Designing a minibinder against a GyrI-like protein

The target is a GyrI-like domain-containing protein from Aeromonas simiae, possibly one domain of a longer chain. Its binding site combines strands bearing aromatic and polar side chains with surrounding helices and loops. Every structure and binding effect described here is inferred by computation rather than observed.

Target sequence: MEIITLPERTVLAQTHTLTLALAEVGLRSATTCPALEQLARQLGLTIDGPWQFVAEGLPERADHPFTLRICLPVQGEHPALTRLPACRCARRLYQGPLNALFEQGYSPLLAAIRAEGRPLIGESREVYHHWAGPDSPDNRIEIQFVLA

Starting binder sequence: MKYSLDEIAKILNKILDKAMEEFDEEDEKYGGKKKKKKPSEYVYMGLIEFYAILLIALLLLEDDEFIEFFMN

Computed backbone of the complex, before any changes:
Amino acid sequence: MEIITLPERTVLAQTHTLTLALAEVGLRSATTCPALEQLARQLGLTIDGPWQFVAEGLPERADHPFTLRICLPVQGEHPALTRLPACRCARRLYQGPLNALFEQGYSPLLAAIRAEGRPLIGESREVYHHWAGPDSPDNRIEIQFVLA
Amino acid sequence: MKYSLDEIAKILNKILDKAMEEFDEEDEKYGGKKKKKKPSEYVYMGLIEFYAILLIALLLLEDDEFIEFFMN
């Protein structure tokens, strides 16, 4: 586990309101990501970093809403750009296939956060440094929990 | 709480594997010609983050009935 302060980033983004009772997230991501890449090209923006998926909210029930913000980091200036805020986070880099991500990525990170007595504020971020397919040992996914 | 963090993580890995199998079947329905970028890759990213929020909610609520709701 690493505690770090992350800088603000300029992004093209789209926010989705979801609940744990609605499993639409795959289709929303499949629609949003290509649309954001196309928008970056249309606006003459340079993609300058990996995808970042930001989830916010603490759903206490299956129908309690939370947000997913799909962020594409870019360089350039345009009224459509927004900011991914600076934050202090606990992070862990996971390398491997997706079927071990929760046991080897998320579980150790959350155990370490709890062992240090750090409160979670209900925001998590995923940074997809490298994607080589769900079964690939070469995926590099950075998982982050925002700290107060 | 009935489930440990590691037990919940194992269950979430199984749920993710099943969701990926179901989405792979839909991807095959779109034919053999795929575009330069595969939309199904973005599906996995969304699913991972969705289940990360579920994991946080389950740990903070410590509610066995809520956990059982997602275990079917």

The binder has 72 residues in three helices. Its second helix lies against the target's strands, the first meets the helical region around target Phe102, and the third reaches loops at target Leu20 and Ala62. Each variant is made from, and compared with, the best design so far, called the incumbent. Substituted residues always belong to the binder, and the partners they touch belong to the target.

The first variant changes phenylalanine 23 to alanine, valine 43 to glutamate and glutamate 49 to methionine. Phe23 has no stable partner, Val43 touches target Gly26, and Glu49 hydrogen-bonds to target Ala55, Ser124 and the similarly charged Glu126. The variant shows essentially unchanged predicted binding, so the starting design stays. Glu43 adds target Ala30, while Met49 packs against the strands without those hydrogen bonds. Relief from charge repulsion may offset their loss.

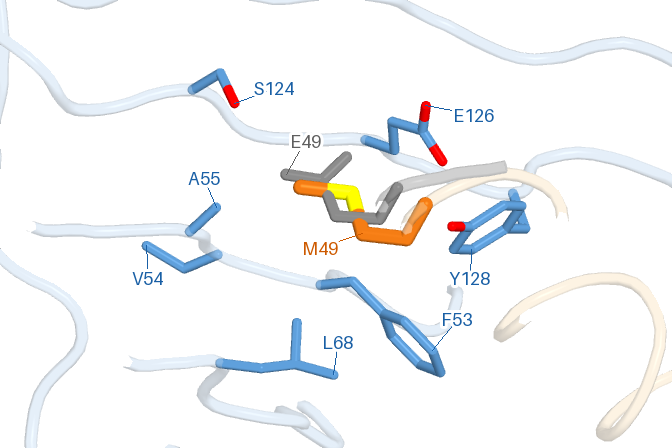
Glutamate 49 to methionine near target Phe53, Ala55 and Glu126, with the old side chain gray, the new one orange and target residues blue. Each close-up shows one of several predicted models, with close polar atoms joined by dashes; the description keeps to bonds found in a majority of the models.

Next come lysine 10 to aspartate and glutamate 49 to tyrosine. Lys10 rests against target Glu103, and Glu49 fits among target Phe53, Ala55 and Leu68. Following these substitutions, the binder is expected to bind less tightly. No reliable bound structure emerges, although aspartate might repel Glu103 and a rigid ring might crowd the strands.

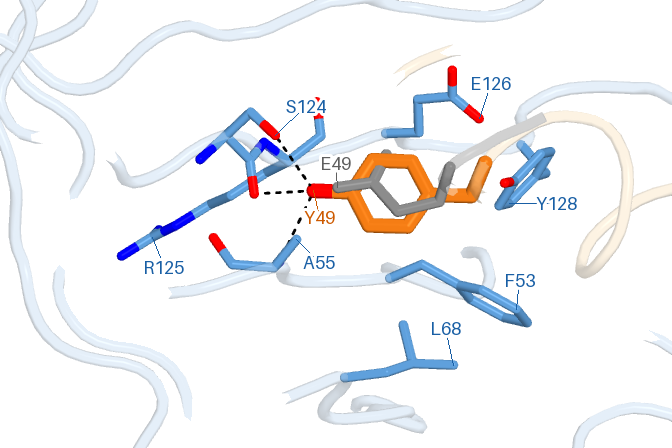
Glutamate 49 to tyrosine near target Phe53, Leu68 and Glu126.

Changing lysine 10 to histidine and alanine 57 to tryptophan alters the residues touching target Glu103 and Pro59, respectively. In the prediction, this pair likely disfavors complex formation. The binder's placement is uncertain, so crowding of the target loop by tryptophan is only a possibility.

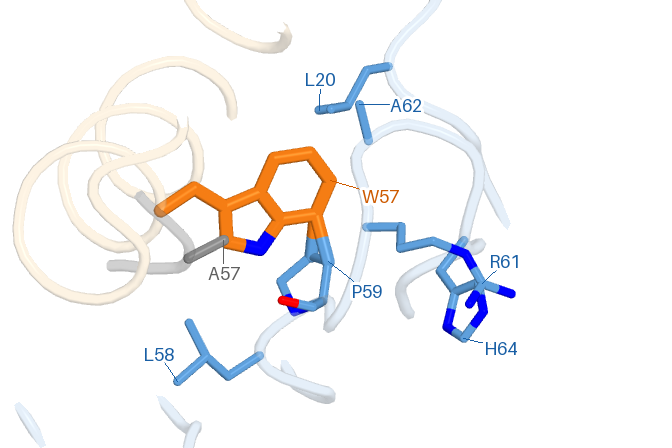
Alanine 57 to tryptophan near target Leu58 and Pro59.

Another variant changes alanine 52 to methionine, phenylalanine 66 to glutamate and phenylalanine 70 to leucine. Ala52 faces target Tyr106, and both third-helix phenylalanines touch target Leu20. Once these are introduced, the modelled interaction weakens, and the new contacts cannot be trusted. Extra bulk at position 52 or lost aromatic packing could be responsible.

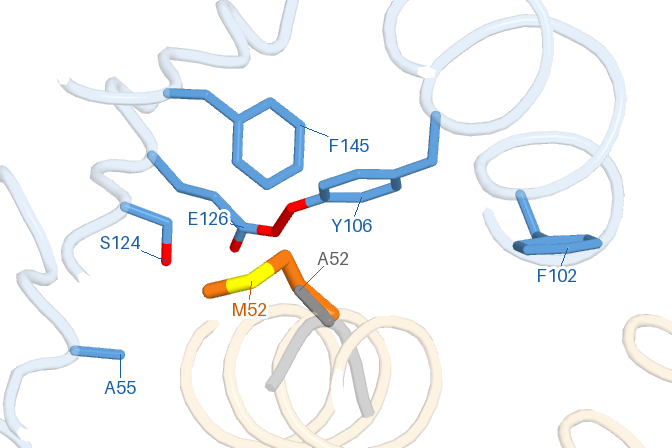
Alanine 52 to methionine near target Phe102, Tyr106 and Phe145.

At the end of the second helix, the next substitutions are leucine 59 to valine and leucine 61 to tyrosine. These leucines touch target Leu110 and Glu60, respectively. The variant gains predicted affinity and becomes the incumbent. Val59 keeps Leu110 and adds target Arg114, while Tyr61 lies against target Leu58 and Glu60 and hydrogen-bonds to the Leu58 backbone. A ring with a polar tip plausibly suits this loop, though either substitution could carry the gain.

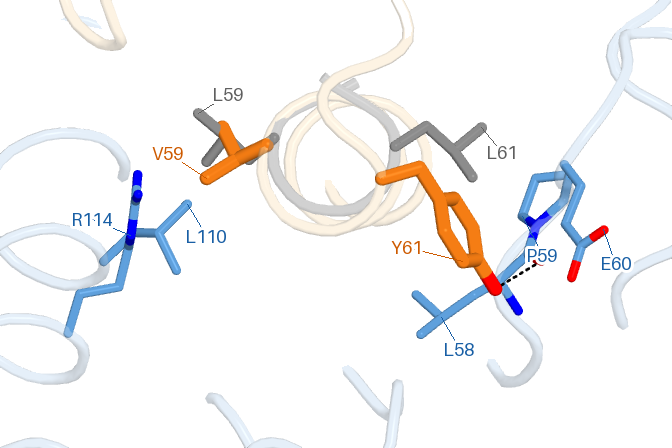
Leucine 61 to tyrosine and leucine 59 to valine near target Leu58, Glu60, Leu110 and Arg114.

The new incumbent receives phenylalanine 23 to leucine, tyrosine 44 to leucine and alanine 52 to valine. Here Phe23 touches target Gly26 and Leu27, Tyr44 sits among target Leu98, Trp131 and Pro134, and Ala52 meets target Tyr106. For predicted binding, the combination is very harmful. No dependable arrangement results. Leucine may cover less surface than the rings, and branched valine may fit poorly at position 52.

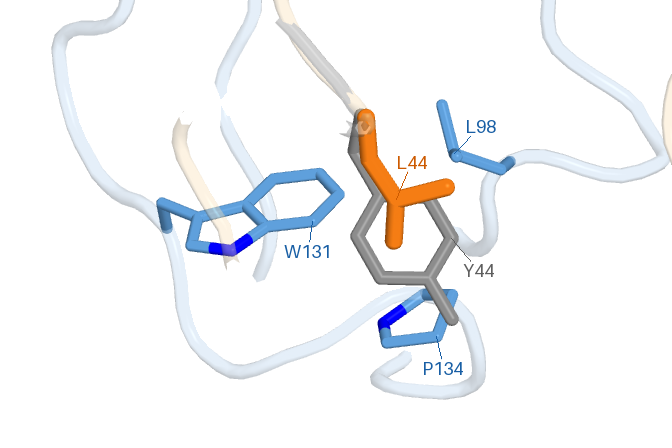
Tyrosine 44 to leucine near target Leu98, Trp131 and Pro134.

The next pair is aspartate 6 to glutamate and isoleucine 48 to leucine. Asp6 hydrogen-bonds to target Ser107, and Ile48 touches target Leu98, Leu101, Tyr106 and Glu126. The variant shows reduced predicted binding. Glu6 loses the hydrogen bond and approaches negatively charged target Glu103, while Leu48 keeps only the two leucines. Side-chain length and branching apparently matter even when the chemistry is conserved.

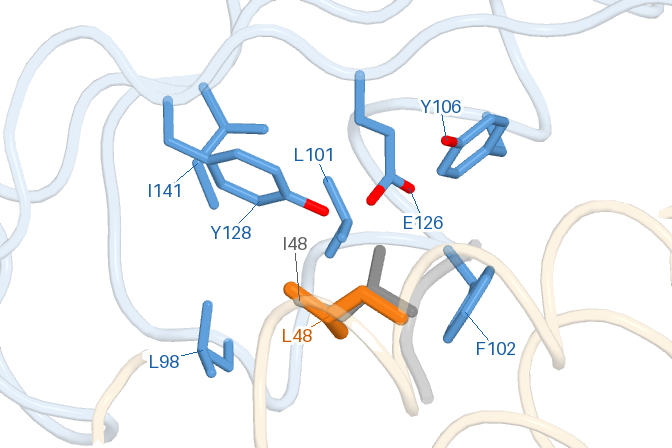
Isoleucine 48 to leucine near target Leu98, Leu101 and Tyr106.

One helical turn separates the next substitutions, isoleucine 53 to phenylalanine and isoleucine 56 to tyrosine. Ile53 touches target Ala55, Gly57 and Phe66, and Ile56 touches target Leu58 and Phe145. Following these changes, the binder is expected to bind more tightly, and both are kept. Binder Phe53 spreads along target Ala55 through Pro59 and reaches Gly122. Tyr56 extends to target Leu120, Glu123 and Ser124 and hydrogen-bonds to the Gly122 backbone. The rings probably fill space that the isoleucines leave open.

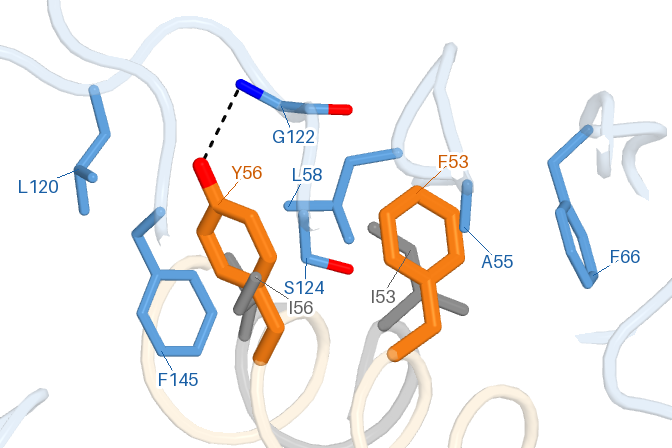
Isoleucine 53 to phenylalanine and isoleucine 56 to tyrosine near target Leu58, Phe66, Gly122 and Phe145.

Leucine 60 to lysine comes alone, replacing a side chain that rests on target Leu58. By computation, it likely favors complex formation, and it joins the incumbent. Lys60 still touches Leu58, while elsewhere some packing shifts and binder Tyr61 loses its hydrogen bond. Lysine can pack with its hydrocarbon stem while exposing its charge to water, but the contacts do not clearly explain the gain.

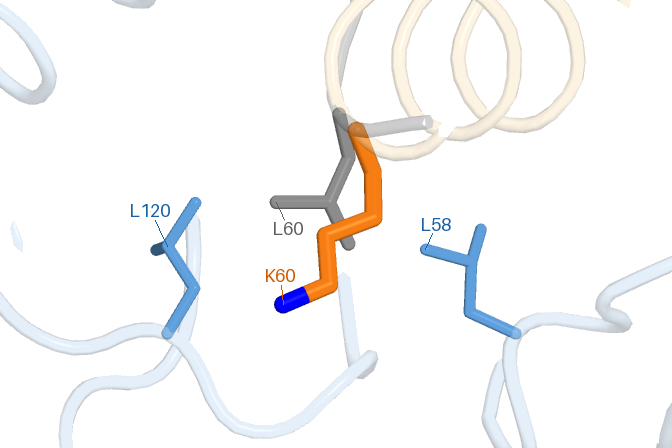
Leucine 60 to lysine near target Leu58 and Leu120.

The next variant combines lysine 38 to arginine, tyrosine 44 to isoleucine and methionine 45 to arginine. Lys38, in a loop, has no regular partner, and Tyr44 touches target Leu98, Trp131 and Pro134. Met45 nestles among target Trp51, Phe53 and Tyr128, its backbone hydrogen-bonding to Tyr128. Once these substitutions are introduced, the modelled interaction weakens sharply. Arg38 forms a salt bridge with target Asp135, but Ile44 retains only Trp131, and Arg45 loses Trp51 and the hydrogen bond. Poorer packing and a charge among the rings probably outweigh the salt bridge.

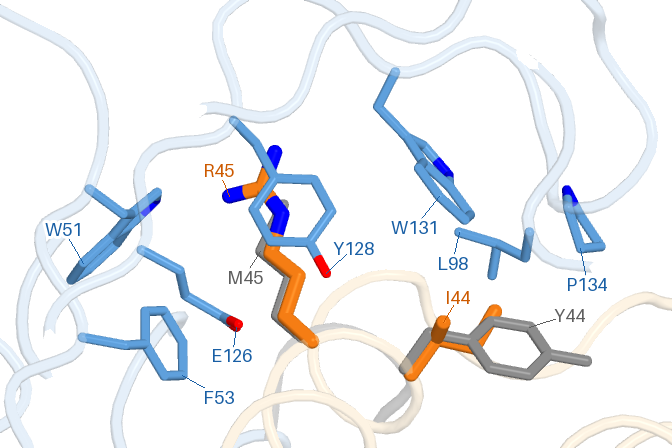
Methionine 45 to arginine and tyrosine 44 to isoleucine near target Trp51, Tyr128 and Trp131.

Tyrosine 51 to phenylalanine accompanies phenylalanine 53 to arginine and valine 59 to isoleucine. Tyr51 touches target Phe102, binder Phe53 covers target Ala55 through Pro59, and Val59 now only grazes target Leu110 and Arg114. The variant loses much predicted affinity. Phe51 keeps Phe102 and Ile59 meets Leu110. Arg53 hydrogen-bonds to target Gly57, Gly122 and Ser124 but gives up much of the ring's packing, and binder Glu49 loses hydrogen bonds. The new polar contacts may not repay the cost of taking arginine out of water.

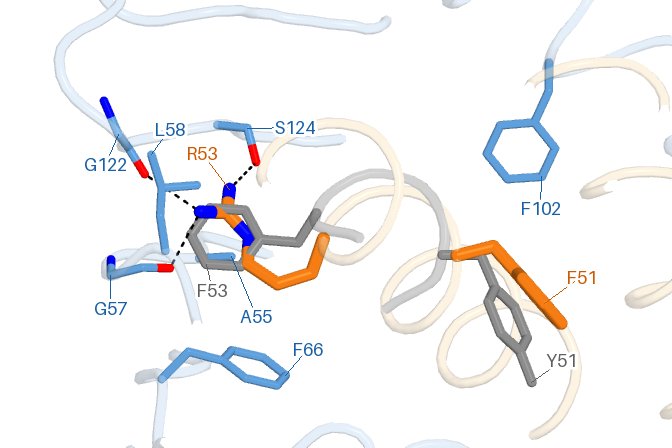
Phenylalanine 53 to arginine and tyrosine 51 to phenylalanine near target Gly57, Phe102 and Gly122.

Early in the second helix, glutamate 41 to aspartate and valine 43 to tyrosine replace residues touching target Trp131 and Gly26, respectively. For predicted binding, the pair is harmful. Asp41 gains a hydrogen bond to Trp131 and Tyr43 adds target Leu27, so the local contacts do not explain the result. Packing lost elsewhere, on target Trp51 and Leu20, may contribute.

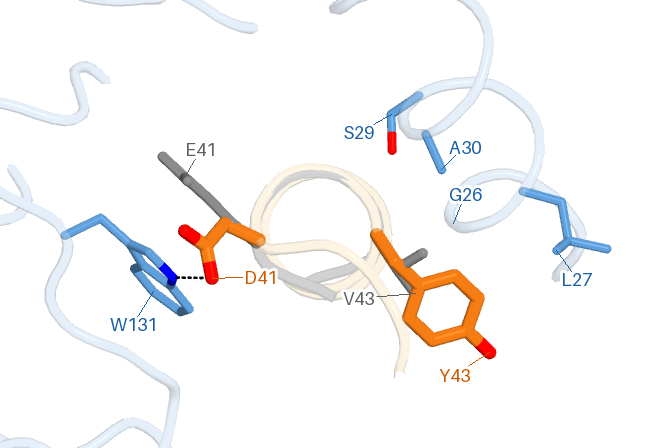
Valine 43 to tyrosine and glutamate 41 to aspartate near target Gly26, Leu27 and Trp131.

Phenylalanine 53 to asparagine is then paired with valine 59 to isoleucine. The old ring reaches target Leu58, Phe66 and Gly122, among others, while Val59 brushes target Leu110 and Arg114. The variant shows greatly reduced predicted binding and has no well-defined placement. Small, polar asparagine probably cannot replace the ring's broad surface, although Ile59 is not tested alone.

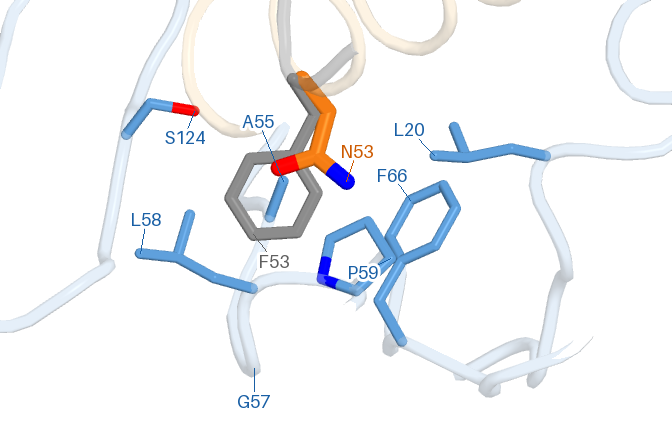
Phenylalanine 53 to asparagine near target Ala55, Leu58 and Phe66.

Another variant changes glutamate 41 to aspartate, tyrosine 61 to asparagine and phenylalanine 66 to leucine. Glu41 touches target Trp131, Tyr61 covers target Leu58 through Glu60, and binder Phe66 meets target Leu20 and Glu60 through Ala62. Following these substitutions, the binder is expected to bind less tightly. Asp41 hydrogen-bonds to Trp131 and Asn61 to the target Pro59 backbone, but packing at position 61 disappears and Leu66 keeps only Ala62. The lost coverage seems to outweigh the added hydrogen bonds.

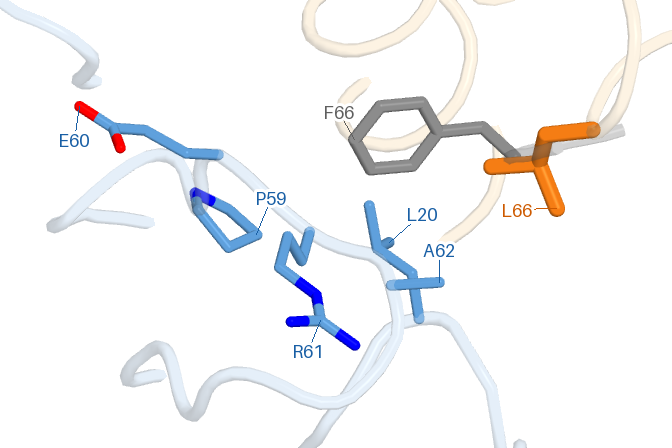
Phenylalanine 66 to leucine near target Leu20, Arg61 and Ala62.

Next, valine 43 to isoleucine joins phenylalanine 53 to asparagine, tyrosine 61 to phenylalanine and phenylalanine 66 to isoleucine. Val43 touches target Gly26, and the three rings together line target Ala55 through Ala62. The set is predicted to strongly disfavor complex formation, and it yields no trustworthy structure. Asn53 is again a suspect, here without Ile59, but the other substitutions may contribute.

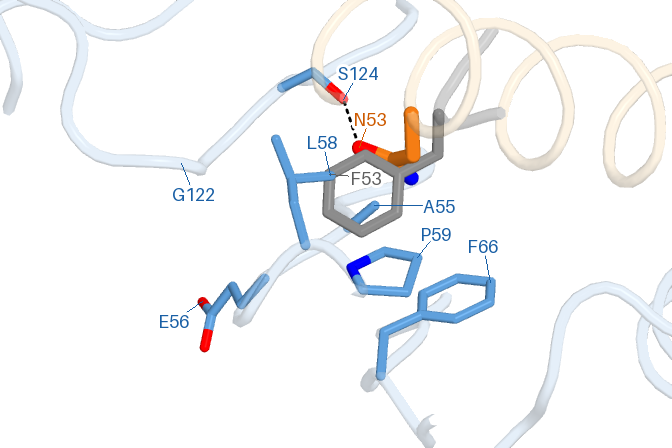
Phenylalanine 53 to asparagine near target Glu56, Pro59 and Gly122.

Methionine 45 to arginine now appears alone, at the position facing target Trp51, Phe53 and Tyr128. Once it is introduced, the modelled interaction weakens greatly. Arg45 touches the same rings, but its backbone no longer hydrogen-bonds to Tyr128. This substitution is thus sufficient for a large predicted loss, probably because the aromatic patch accommodates a charge poorly.

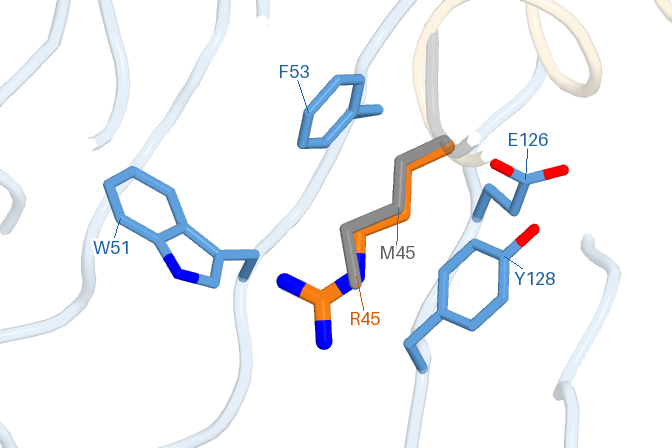
Methionine 45 to arginine near target Trp51, Phe53 and Tyr128.

The next variant carries asparagine 13 to serine, lysine 38 to arginine and glutamate 49 to methionine. Asn13 hydrogen-bonds to the backbone of target Asn99 and Phe102, Lys38 lacks a stable partner, and Glu49 hydrogen-bonds to the strands beside target Glu126. The variant gains predicted affinity and becomes the incumbent. Ser13 and Arg38 make only glancing contact, while Met49 lies against target Phe53, Ala55 and Glu126. Removing charge repulsion is a plausible cause, but Met49 brings no net gain in the first variant, so its companions or the surrounding design appear to matter.

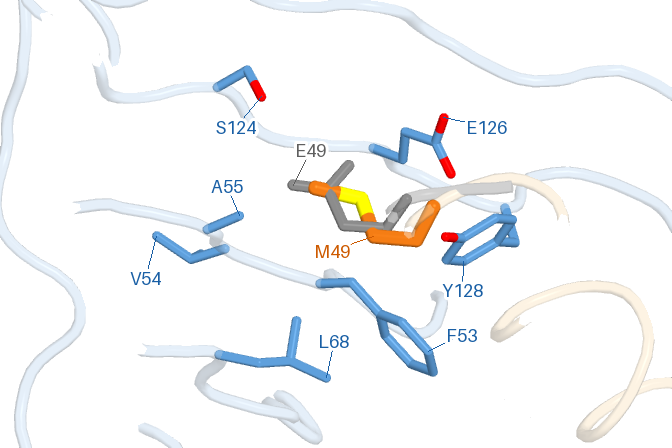
Glutamate 49 to methionine near target Phe53, Ala55 and Glu126.

Methionine 20 to serine then accompanies methionine 45 to tyrosine, alanine 52 to glycine and phenylalanine 66 to arginine. Met20 skims target Leu98, Asn99 and Pro134, Met45 occupies the aromatic patch, Ala52 touches target Tyr106, and binder Phe66 covers target Glu60 through Ala62. For predicted binding, the combination is beneficial, and all four are kept. Tyr45 trades target Trp51 for Trp131, and its backbone hydrogen-bonds to Tyr128. Arg66 hydrogen-bonds to the target Leu20 backbone, Gly52 makes little contact, and Ser20 has no lasting partner. Ring packing, new hydrogen bonds or extra room at position 52 could each help.

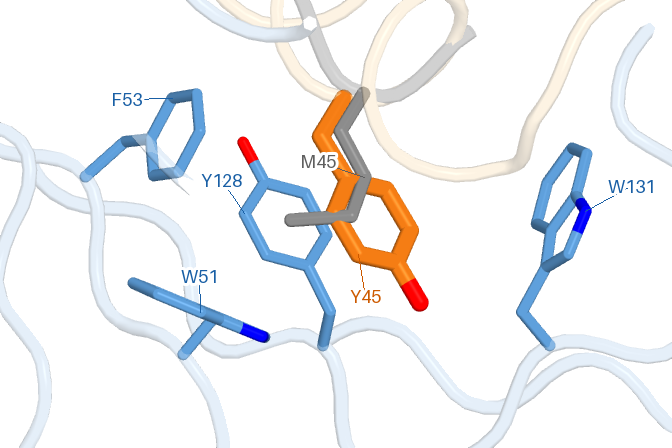
Methionine 45 to tyrosine near target Phe53, Tyr128 and Trp131.

This variant is the best overall, with a confidently modelled interface and far better predicted binding than the start. It carries Ser13, Ser20, Arg38, Tyr45, Met49, Gly52, Phe53, Tyr56, Val59, Lys60, Tyr61 and Arg66.

Final binder sequence: MKYSLDEIAKILSKILDKASEEFDEEDEKYGGKKKKKRPSEYVYYGLIMFYGFLLYALVKYEDDERIEFFMN

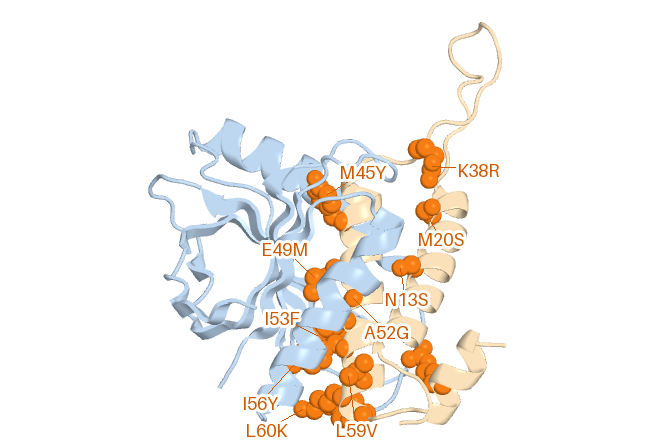
The whole final complex, with the target pale blue, the binder pale orange and side chains that differ from the start as orange spheres.

The predictions favor a binder whose second helix presents a broad, uncharged, ring-rich face. Position 45 suits tyrosine or methionine against target Phe53 and Tyr128, position 48 suits isoleucine, and position 49 accepts methionine beside target Glu126. Phenylalanine at 53 and tyrosines at 56 and 61 cover the region around target Leu58 and Gly122, with the tyrosines also bonding to target backbone, while binder Tyr44 covers target Leu98, Trp131 and Pro134. Position 52 appears best kept small, and positive charges fit toward the edges, at 38, 60 and 66.

The clearest thing the predictions disfavor is arginine at 45. With less certainty, because the substitutions come in groups, they also argue against arginine or asparagine at 53, aliphatic replacements for Tyr44, tyrosine at 49 and added bulk at 52 or 57. On this target, they generally favor preserving broad packing over trading it for an extra hydrogen bond or salt bridge.